# Mutations at a nanobody interface with a DUF2442 protein

The binder covered a patch of β-strands, with adjoining helix and loop residues, on a DUF2442 domain-containing protein from Ignavibacteriota. This surface combined accessible backbone and small hydrophobic side chains with several lysines and arginines.

Target sequence: MNKIIKLVPFDDFQLYVEYSDGLNGKINFSKMLKRKEYKSLNNLEEFRKVRIDNKTKDIIWECGVTMCKNATRNMLILMNEVKSLKLPINL

Starting nanobody: QVQLQESGGGLVQPGGSLRLSCAASGLTSSILAMGWFRQAPGKEREFVAMIDLSGGRADYADSVKGRFTISRDNGKNTVYLQMDSLKPEDTAVYYCAAADGYYSDPSDPRNIDSWGQGTQVTVSS

Computed backbone of the complex, before any changes:
Amino acid sequence: MNKIIKLVPFDDFQLYVEYSDGLNGKINFSKMLKRKEYKSLNNLEEFRKVRIDNKTKDIIWECGVTMCKNATRNMLILMNEVKSLKLPINL
Amino acid sequence: QVQLQESGGGLVQPGGSLRLSCAASGLTSSILAMGWFRQAPGKEREFVAMIDLSGGRADYADSVKGRFTISRDNGKNTVYLQMDSLKPEDTAVYYCAAADGYYSDPSDPRNIDSWGQGTQVTVSS
């Protein structure tokens, strides 16, 4: 199973995520921070306190917010598919 | 470019203490974690300790847990390794390490982006 191996939080509320198979990208949390389950991360100091949980291997913040590793992966896969379709504009 | 400078190594008797320091300079804004690895003669470089520069969370190798303490200087890219109850098996070159990400396995040296030159710690029996 592919697992998250690297996280990098940025000051614009983006999170870089990299998986063991090389899949990677940045997730923009700016819109997600408006949702109730992510609202406590609308603070850059708290957003930067991110880790990979040793037991679940999900993304977890010190304040207790979590994000499923499989949901994050599916978002990145979709983002990459959209990019590949846009690069060859000759339909 | 990040440069790491260690200091504080030396010769100490078993049961003694040493404090290592590592200062980062250069393009330090990318550094998210700093820590220590060590390499004894004829052995692989092994993990000792790592500290998260944002939240202050620390990880230790089992062999040093309870004896070594990693800490950081407030507002600076300097970390310290307080080594208490030193044993002959702690004899090694100690390398400062810096990472530009939070990795699932901080003990893997392939996840380290910058290394220091090393400082010798010798515990004579």

Numbering is sequential along each chain and follows no antibody scheme; residues belong to the binder unless marked as the target's. All structures and binding effects are a model's predictions, plausible but unmeasured.

Initially, CDR3 residues Y102 and S104 formed backbone hydrogen bonds with target L7 and I5, respectively, while D100 and Y103 engaged target K6. L32 in CDR1 rested on target V8, and R57 in CDR2 lay against target R51.

## G101A and S104D

The binder with G101A and S104D was predicted to underperform the starting design, which remained the current lead. G101 had grazed target K6, L7 and V8, and S104 had packed against target I5. No reliable pose emerged to show which mutation was responsible.

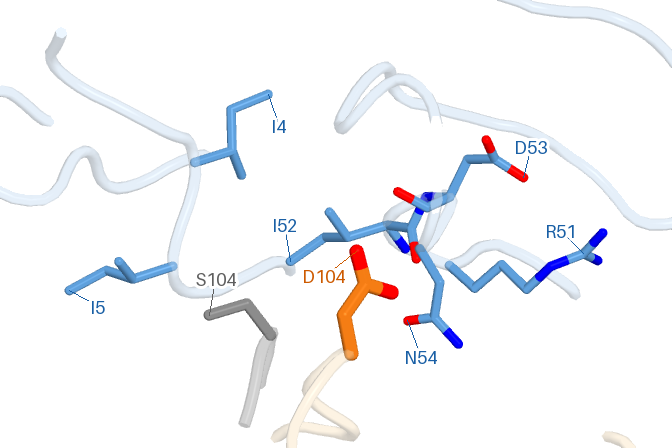
S104D overlaid on the earlier pose, with the old side chain gray, the new one orange and target residues, including I5, R51 and I52, blue. In every panel, a dashed line is a polar contact in that particular model; the text counts only contacts that most of the models share.

## S54H and D100N

S54H with D100N raised predicted affinity, and this design became the current lead. H54 packed against target R48, which serine had only brushed, while N100 gave up the salt bridge to target K6. The larger ring may have compensated, although neither mutation was tested alone.

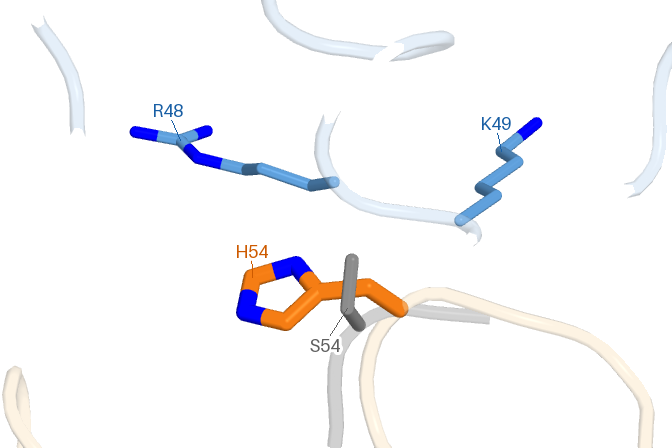
S54H beside target R48 and K49.

## H54G and G56F

Predicted affinity after H54G and G56F was greatly reduced, and the binder could not be placed confidently. Glycine removed the ring that had met target R48, and phenylalanine may have crowded the space where G56 approached target E62.

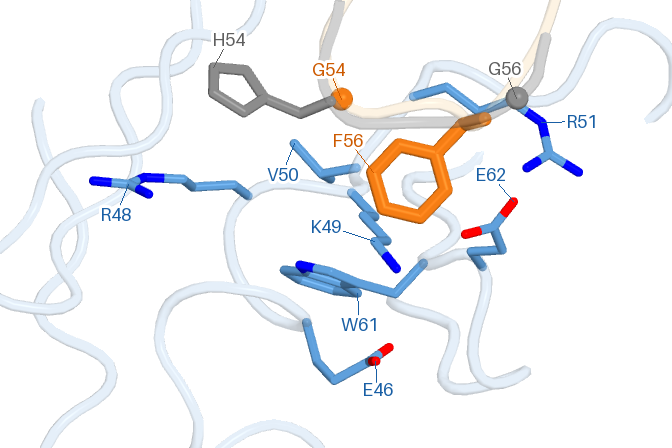
G56F and H54G overlaid on the earlier pose, near target R48, K49 and E62.

## G56N and Y103R

G56N with Y103R severely hurt modelled binding, leaving no dependable pose. G56 had skimmed target E62, and Y103 had both packed against and hydrogen-bonded to target K6. An arginine beside that lysine could be repelled, though G56N may also have contributed.

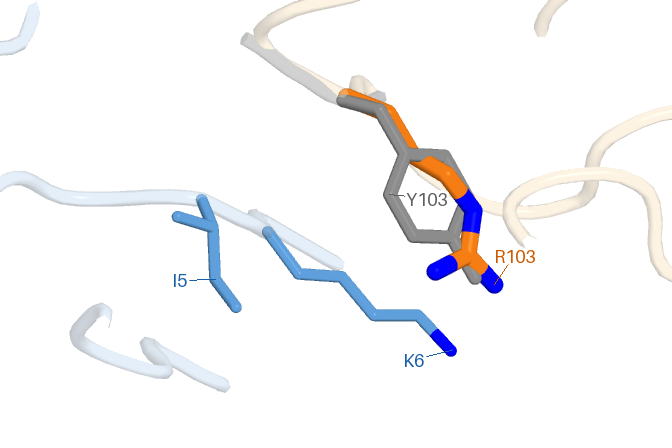
Y103R beside target I5 and K6.

## L32N and R57D

Engineered into the current lead, L32N and R57D greatly loosened predicted binding. N32 traded packing on target V8 for a hydrogen bond to the backbone of target R48. D57 kept a hydrogen bond to target N54 but no longer lay against target R51, despite its complementary charge.

The binder shifted, gaining contacts with target L7, R48 and K49, but Y102 left target P9 and V50, and Y103 lost its hydrogen bond to target K6. The new contacts apparently could not replace the old.

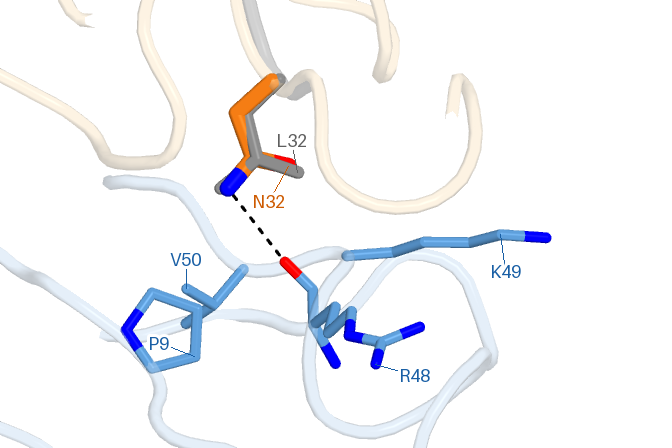
L32N near target P9, R48 and V50, with the old binder overlaid on the new pose.

## G56A and D59S

The G56A and D59S variant showed a predicted loss of affinity. The original residues had lightly touched target E62 and N54, respectively, and neither replacement held a stable contact. Such marginal contacts explain little, though glycine's flexibility may have suited CDR2.

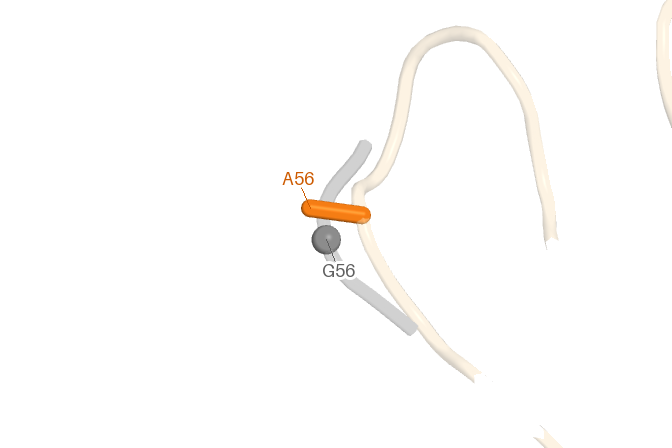
G56A, with the old binder overlaid on the new pose and no target residue near enough to draw.

## G101D and Y103I

The binder with G101D and Y103I was predicted to fall far short of the current lead, and its placement was uncertain. Aspartate added bulk and charge where glycine had lain close to target K6, L7 and V8. Isoleucine removed the ring and hydroxyl of the tyrosine that had engaged target K6.

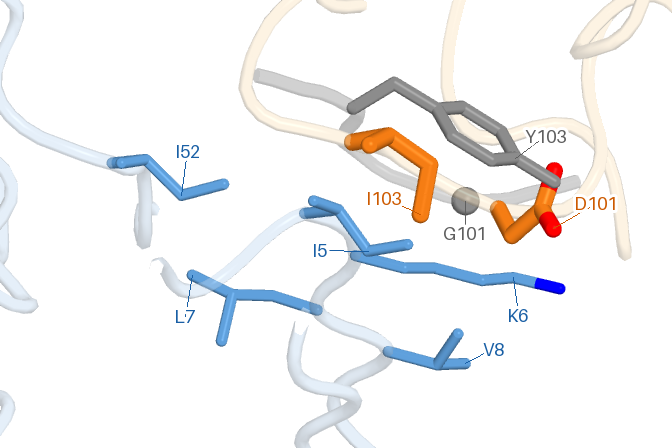
Y103I and G101D overlaid on the earlier pose, near target K6, L7 and V8.

## Y102M and Y103F

Y102M with Y103F sharply lowered computed affinity and yielded no trustworthy pose. Y102 had rested on target P9 and V50 and hydrogen-bonded to the backbones of target L7 and R48. Methionine lacks its ring and hydroxyl, and F103 lacks a hydroxyl for target K6, so either could have mattered.

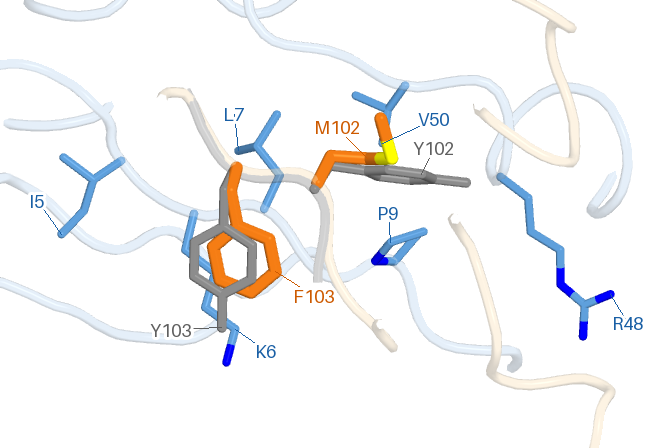
Y102M and Y103F among target K6, P9, R48 and V50.

## G56L and R57G

Expected affinity after G56L and R57G was much reduced, with no reliable pose. Glycine deleted the side chain that had met target R51 and N54, while leucine added bulk near target E62. Relocating the glycine may also have altered the loop's shape.

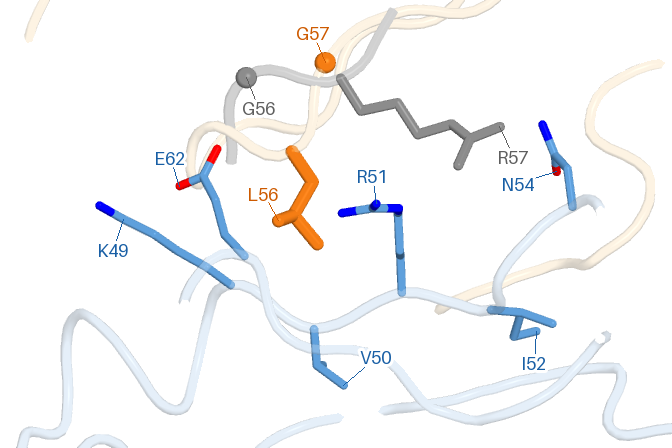
R57G and G56L overlaid on the earlier pose, near target R51, N54 and E62.

## N100S and Y103F

N100S with Y103F badly impaired predicted binding. F103 still lay against target K6 but lost the hydrogen bond, S100 made only glancing contacts, and L32 lost its packing on target V8. These modest changes did not clearly account for so large a decline.

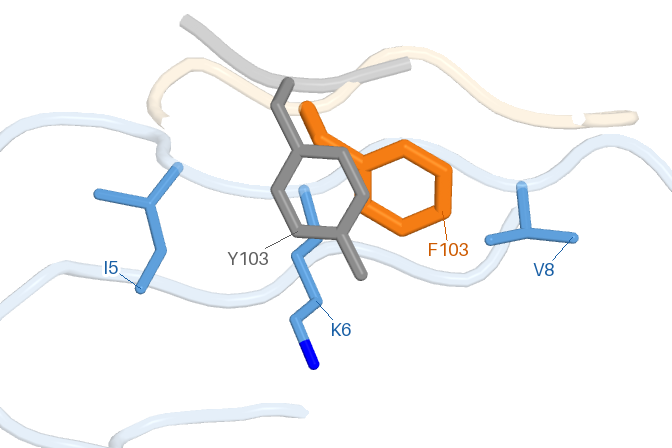
Y103F beside target I5, K6 and V8.

## P106K and D113S

Introduced into the current lead, P106K and D113S greatly weakened modelled binding. Neither position contacted the target consistently, before or after. Nevertheless, the binder moved, Y102 left target P9 and V50, and Y103 lost its hydrogen bond to target K6. One or both original residues may have supported the shape of CDR3.

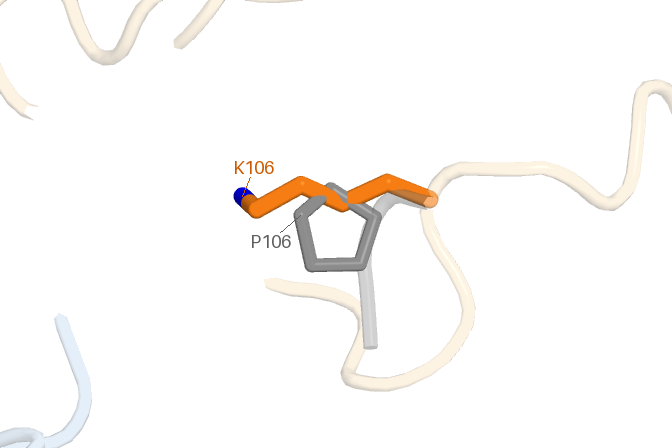
P106K, with no target residue near enough to draw.

## N100T and G101A

The N100T and G101A variant gave a predicted affinity gain and became the current lead. T100, like asparagine, only grazed target V8. A101 packed against target K6 where glycine had made little contact, perhaps offsetting the loss of the Y103 hydrogen bond to that lysine. Alanine's acceptance here pointed to S104D as the earlier liability, although the backgrounds differed.

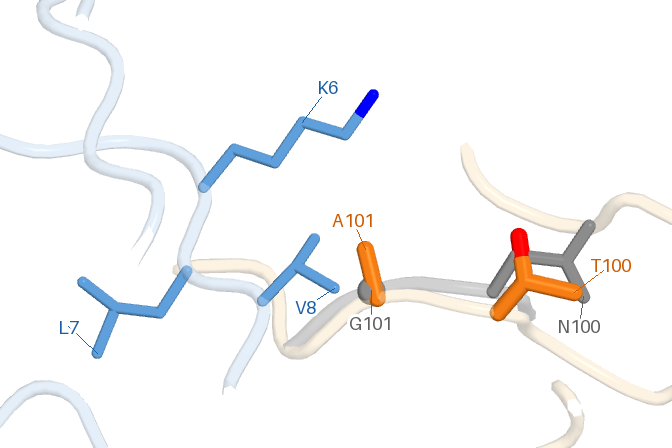
G101A and N100T beside target K6, L7 and V8.

## A101I and Y102R

The binder with A101I and Y102R was predicted to trail the current lead by a wide margin and had no credible pose. Isoleucine may have been too large against target K6. Arginine replaced the ring on target P9 and V50 with a charged group, probably a poor match for those nonpolar residues.

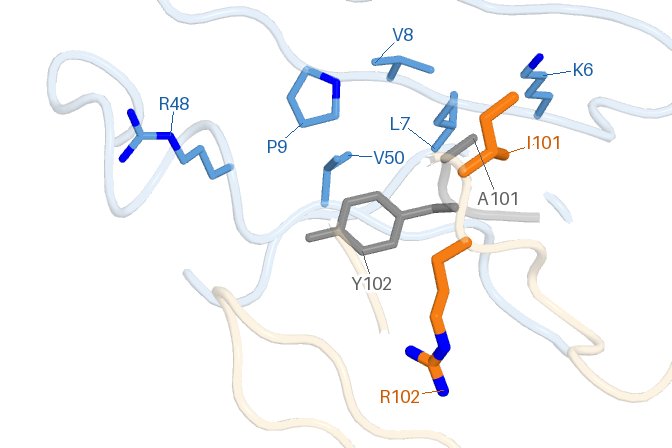
Y102R and A101I overlaid on the earlier pose, near target K6, P9 and V50.

## L32M and S104R

L32M with S104R sent computed affinity steeply down and left the pose unresolved. L32 had by then only skimmed target V8 and P9, whereas S104 paired closely with target I5. A long, charged side chain might disrupt that pairing, but its effect was not isolated.

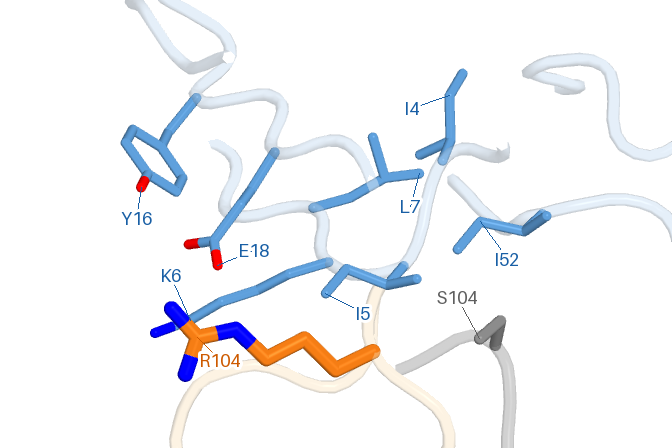
S104R overlaid on the earlier pose, near target I4, I5 and K6.

## R57K and Y103H

Predicted affinity after R57K and Y103H was essentially unchanged, and the current lead was retained. K57 still packed on target R51, and H103 on target K6. Hydrogen bonds from position 57 to target N54 and from G56 to target E62 disappeared, suggesting that the packing mattered more.

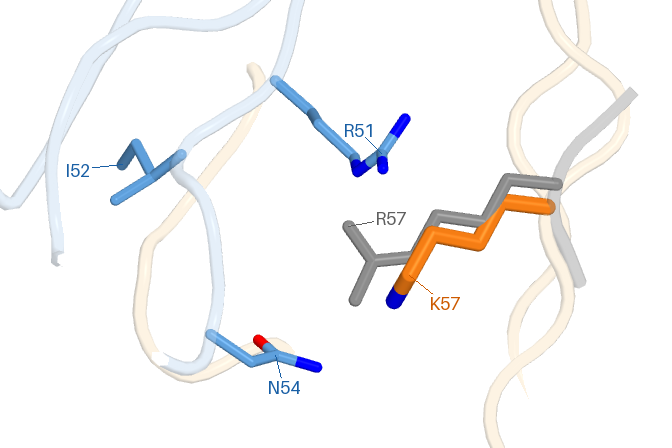
R57K beside target R51, I52 and N54.

## R57D and A101W

R57D with A101W strongly harmed predicted binding, and no convincing complex emerged. Aspartate again shortened the side chain that had lain along target R51, while tryptophan probably exceeded the space alanine had occupied against target K6.

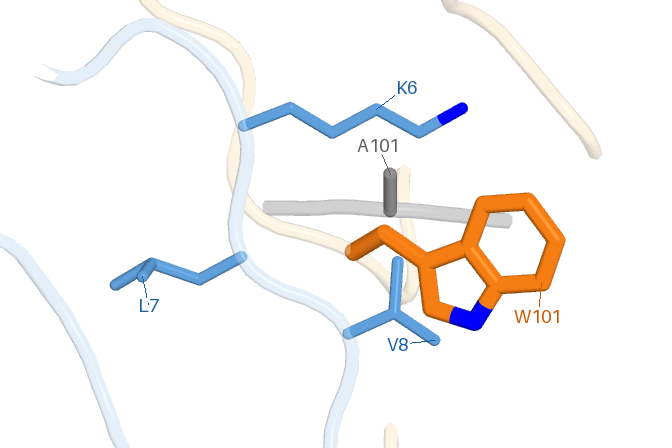
A101W beside target K6, L7 and V8.

## G55S and T100D

Built into the current lead, G55S and T100D greatly loosened modelled binding and gave no dependable pose. G55 had only brushed target K49 and E62, as T100 had target V8, so the contacts did not explain the loss.

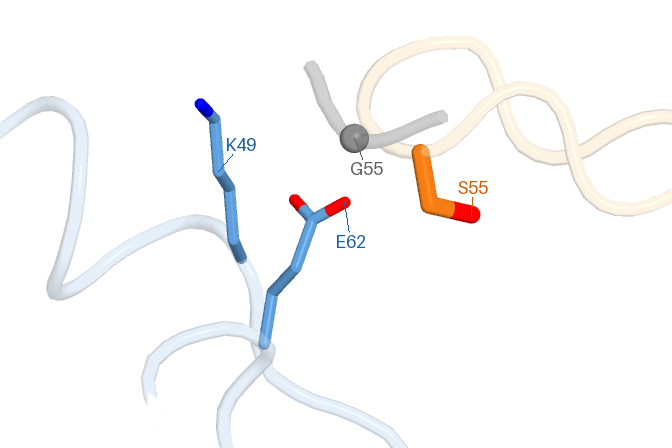
G55S beside target K49 and E62.

## G55S and T100Y

The G55S and T100Y variant produced a predicted affinity gain and became the current lead. S55 packed against target K49, and R57 gained a salt bridge to target E62 as G56 lost its backbone hydrogen bond there. Because the preceding design shared G55S, tyrosine was clearly favored over aspartate at position 100. The reason was unclear, since Y100 only grazed target V8.

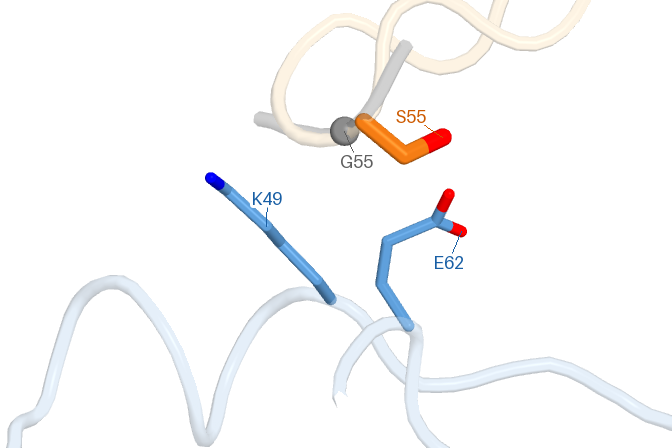
G55S with target K49 and E62.

## H54E and R57K

The binder with H54E and R57K was predicted to bind far more weakly than the current lead. E54 kept its packing and added a salt bridge to target R48. However, K57 lost both the packing on target R51 and the bridge to target E62, while remaining near the former's positive charge. L32 also left target P9, and framework K76 lost its salt bridge to target E45. One new ion pair apparently could not offset these losses.

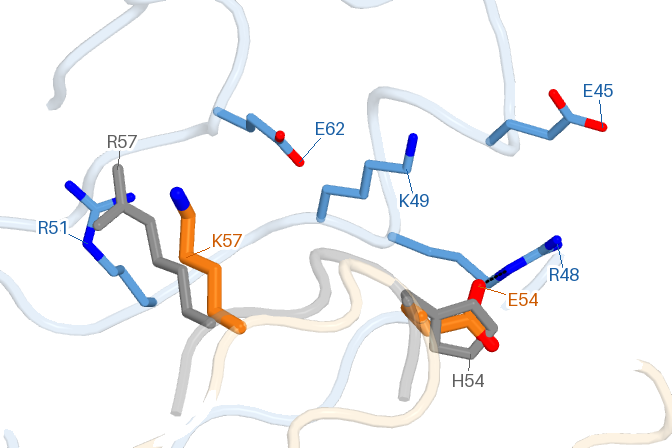
H54E and R57K among target E45, R48, R51 and E62.

## The design carrying S54H, G55S, D100Y and G101A

The best design carried these four mutations and was predicted to bind far better than the starting nanobody, with a confidently modelled interface.

Final sequence: QVQLQESGGGLVQPGGSLRLSCAASGLTSSILAMGWFRQAPGKEREFVAMIDLHSGRADYADSVKGRFTISRDNGKNTVYLQMDSLKPEDTAVYYCAAAYAYYSDPSDPRNIDSWGQGTQVTVSS

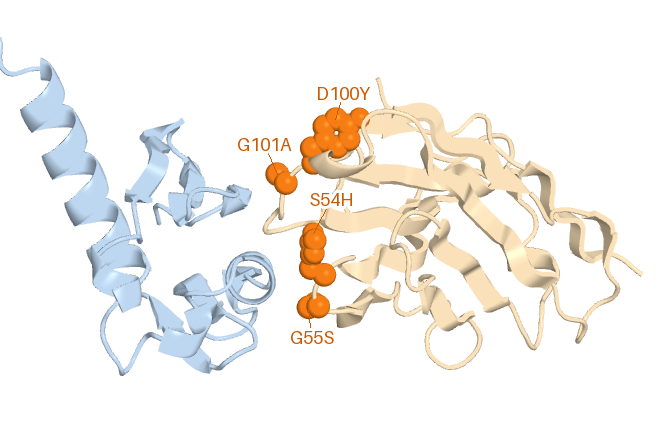
The final complex, with the target pale blue, the binder pale orange and side chains that differ from the start as orange spheres.

The predictions favored a CDR3 that paired its backbone with target L7 and I5 through Y102 and S104, with the Y102 ring on target P9 and V50. Target K6 was best met by a small residue at 101, such as alanine, and a polar aromatic at 103, with histidine tolerated alongside R57K. Position 100 preferred tyrosine to aspartate despite making little contact.

In CDR2, the favored arrangement placed H54 on target R48 and S55 on target K49, kept glycine at 56, and used the long R57 side chain to lie along target R51 and reach target E62. Hydrophobic L32 on target P9 and positive K76 beside target E45 completed the interface.

Because mutations came in pairs, the cautions are tentative. The predictions disfavored designs that enlarged 56, exceeded alanine's size at 101, replaced Y102, put a charge at 104, placed aspartate or glycine at 57, or changed P106 and D113 together. Every design that added an acidic residue also had lower predicted affinity, suggesting that close packing and backbone pairing served this basic surface better than charge matching alone.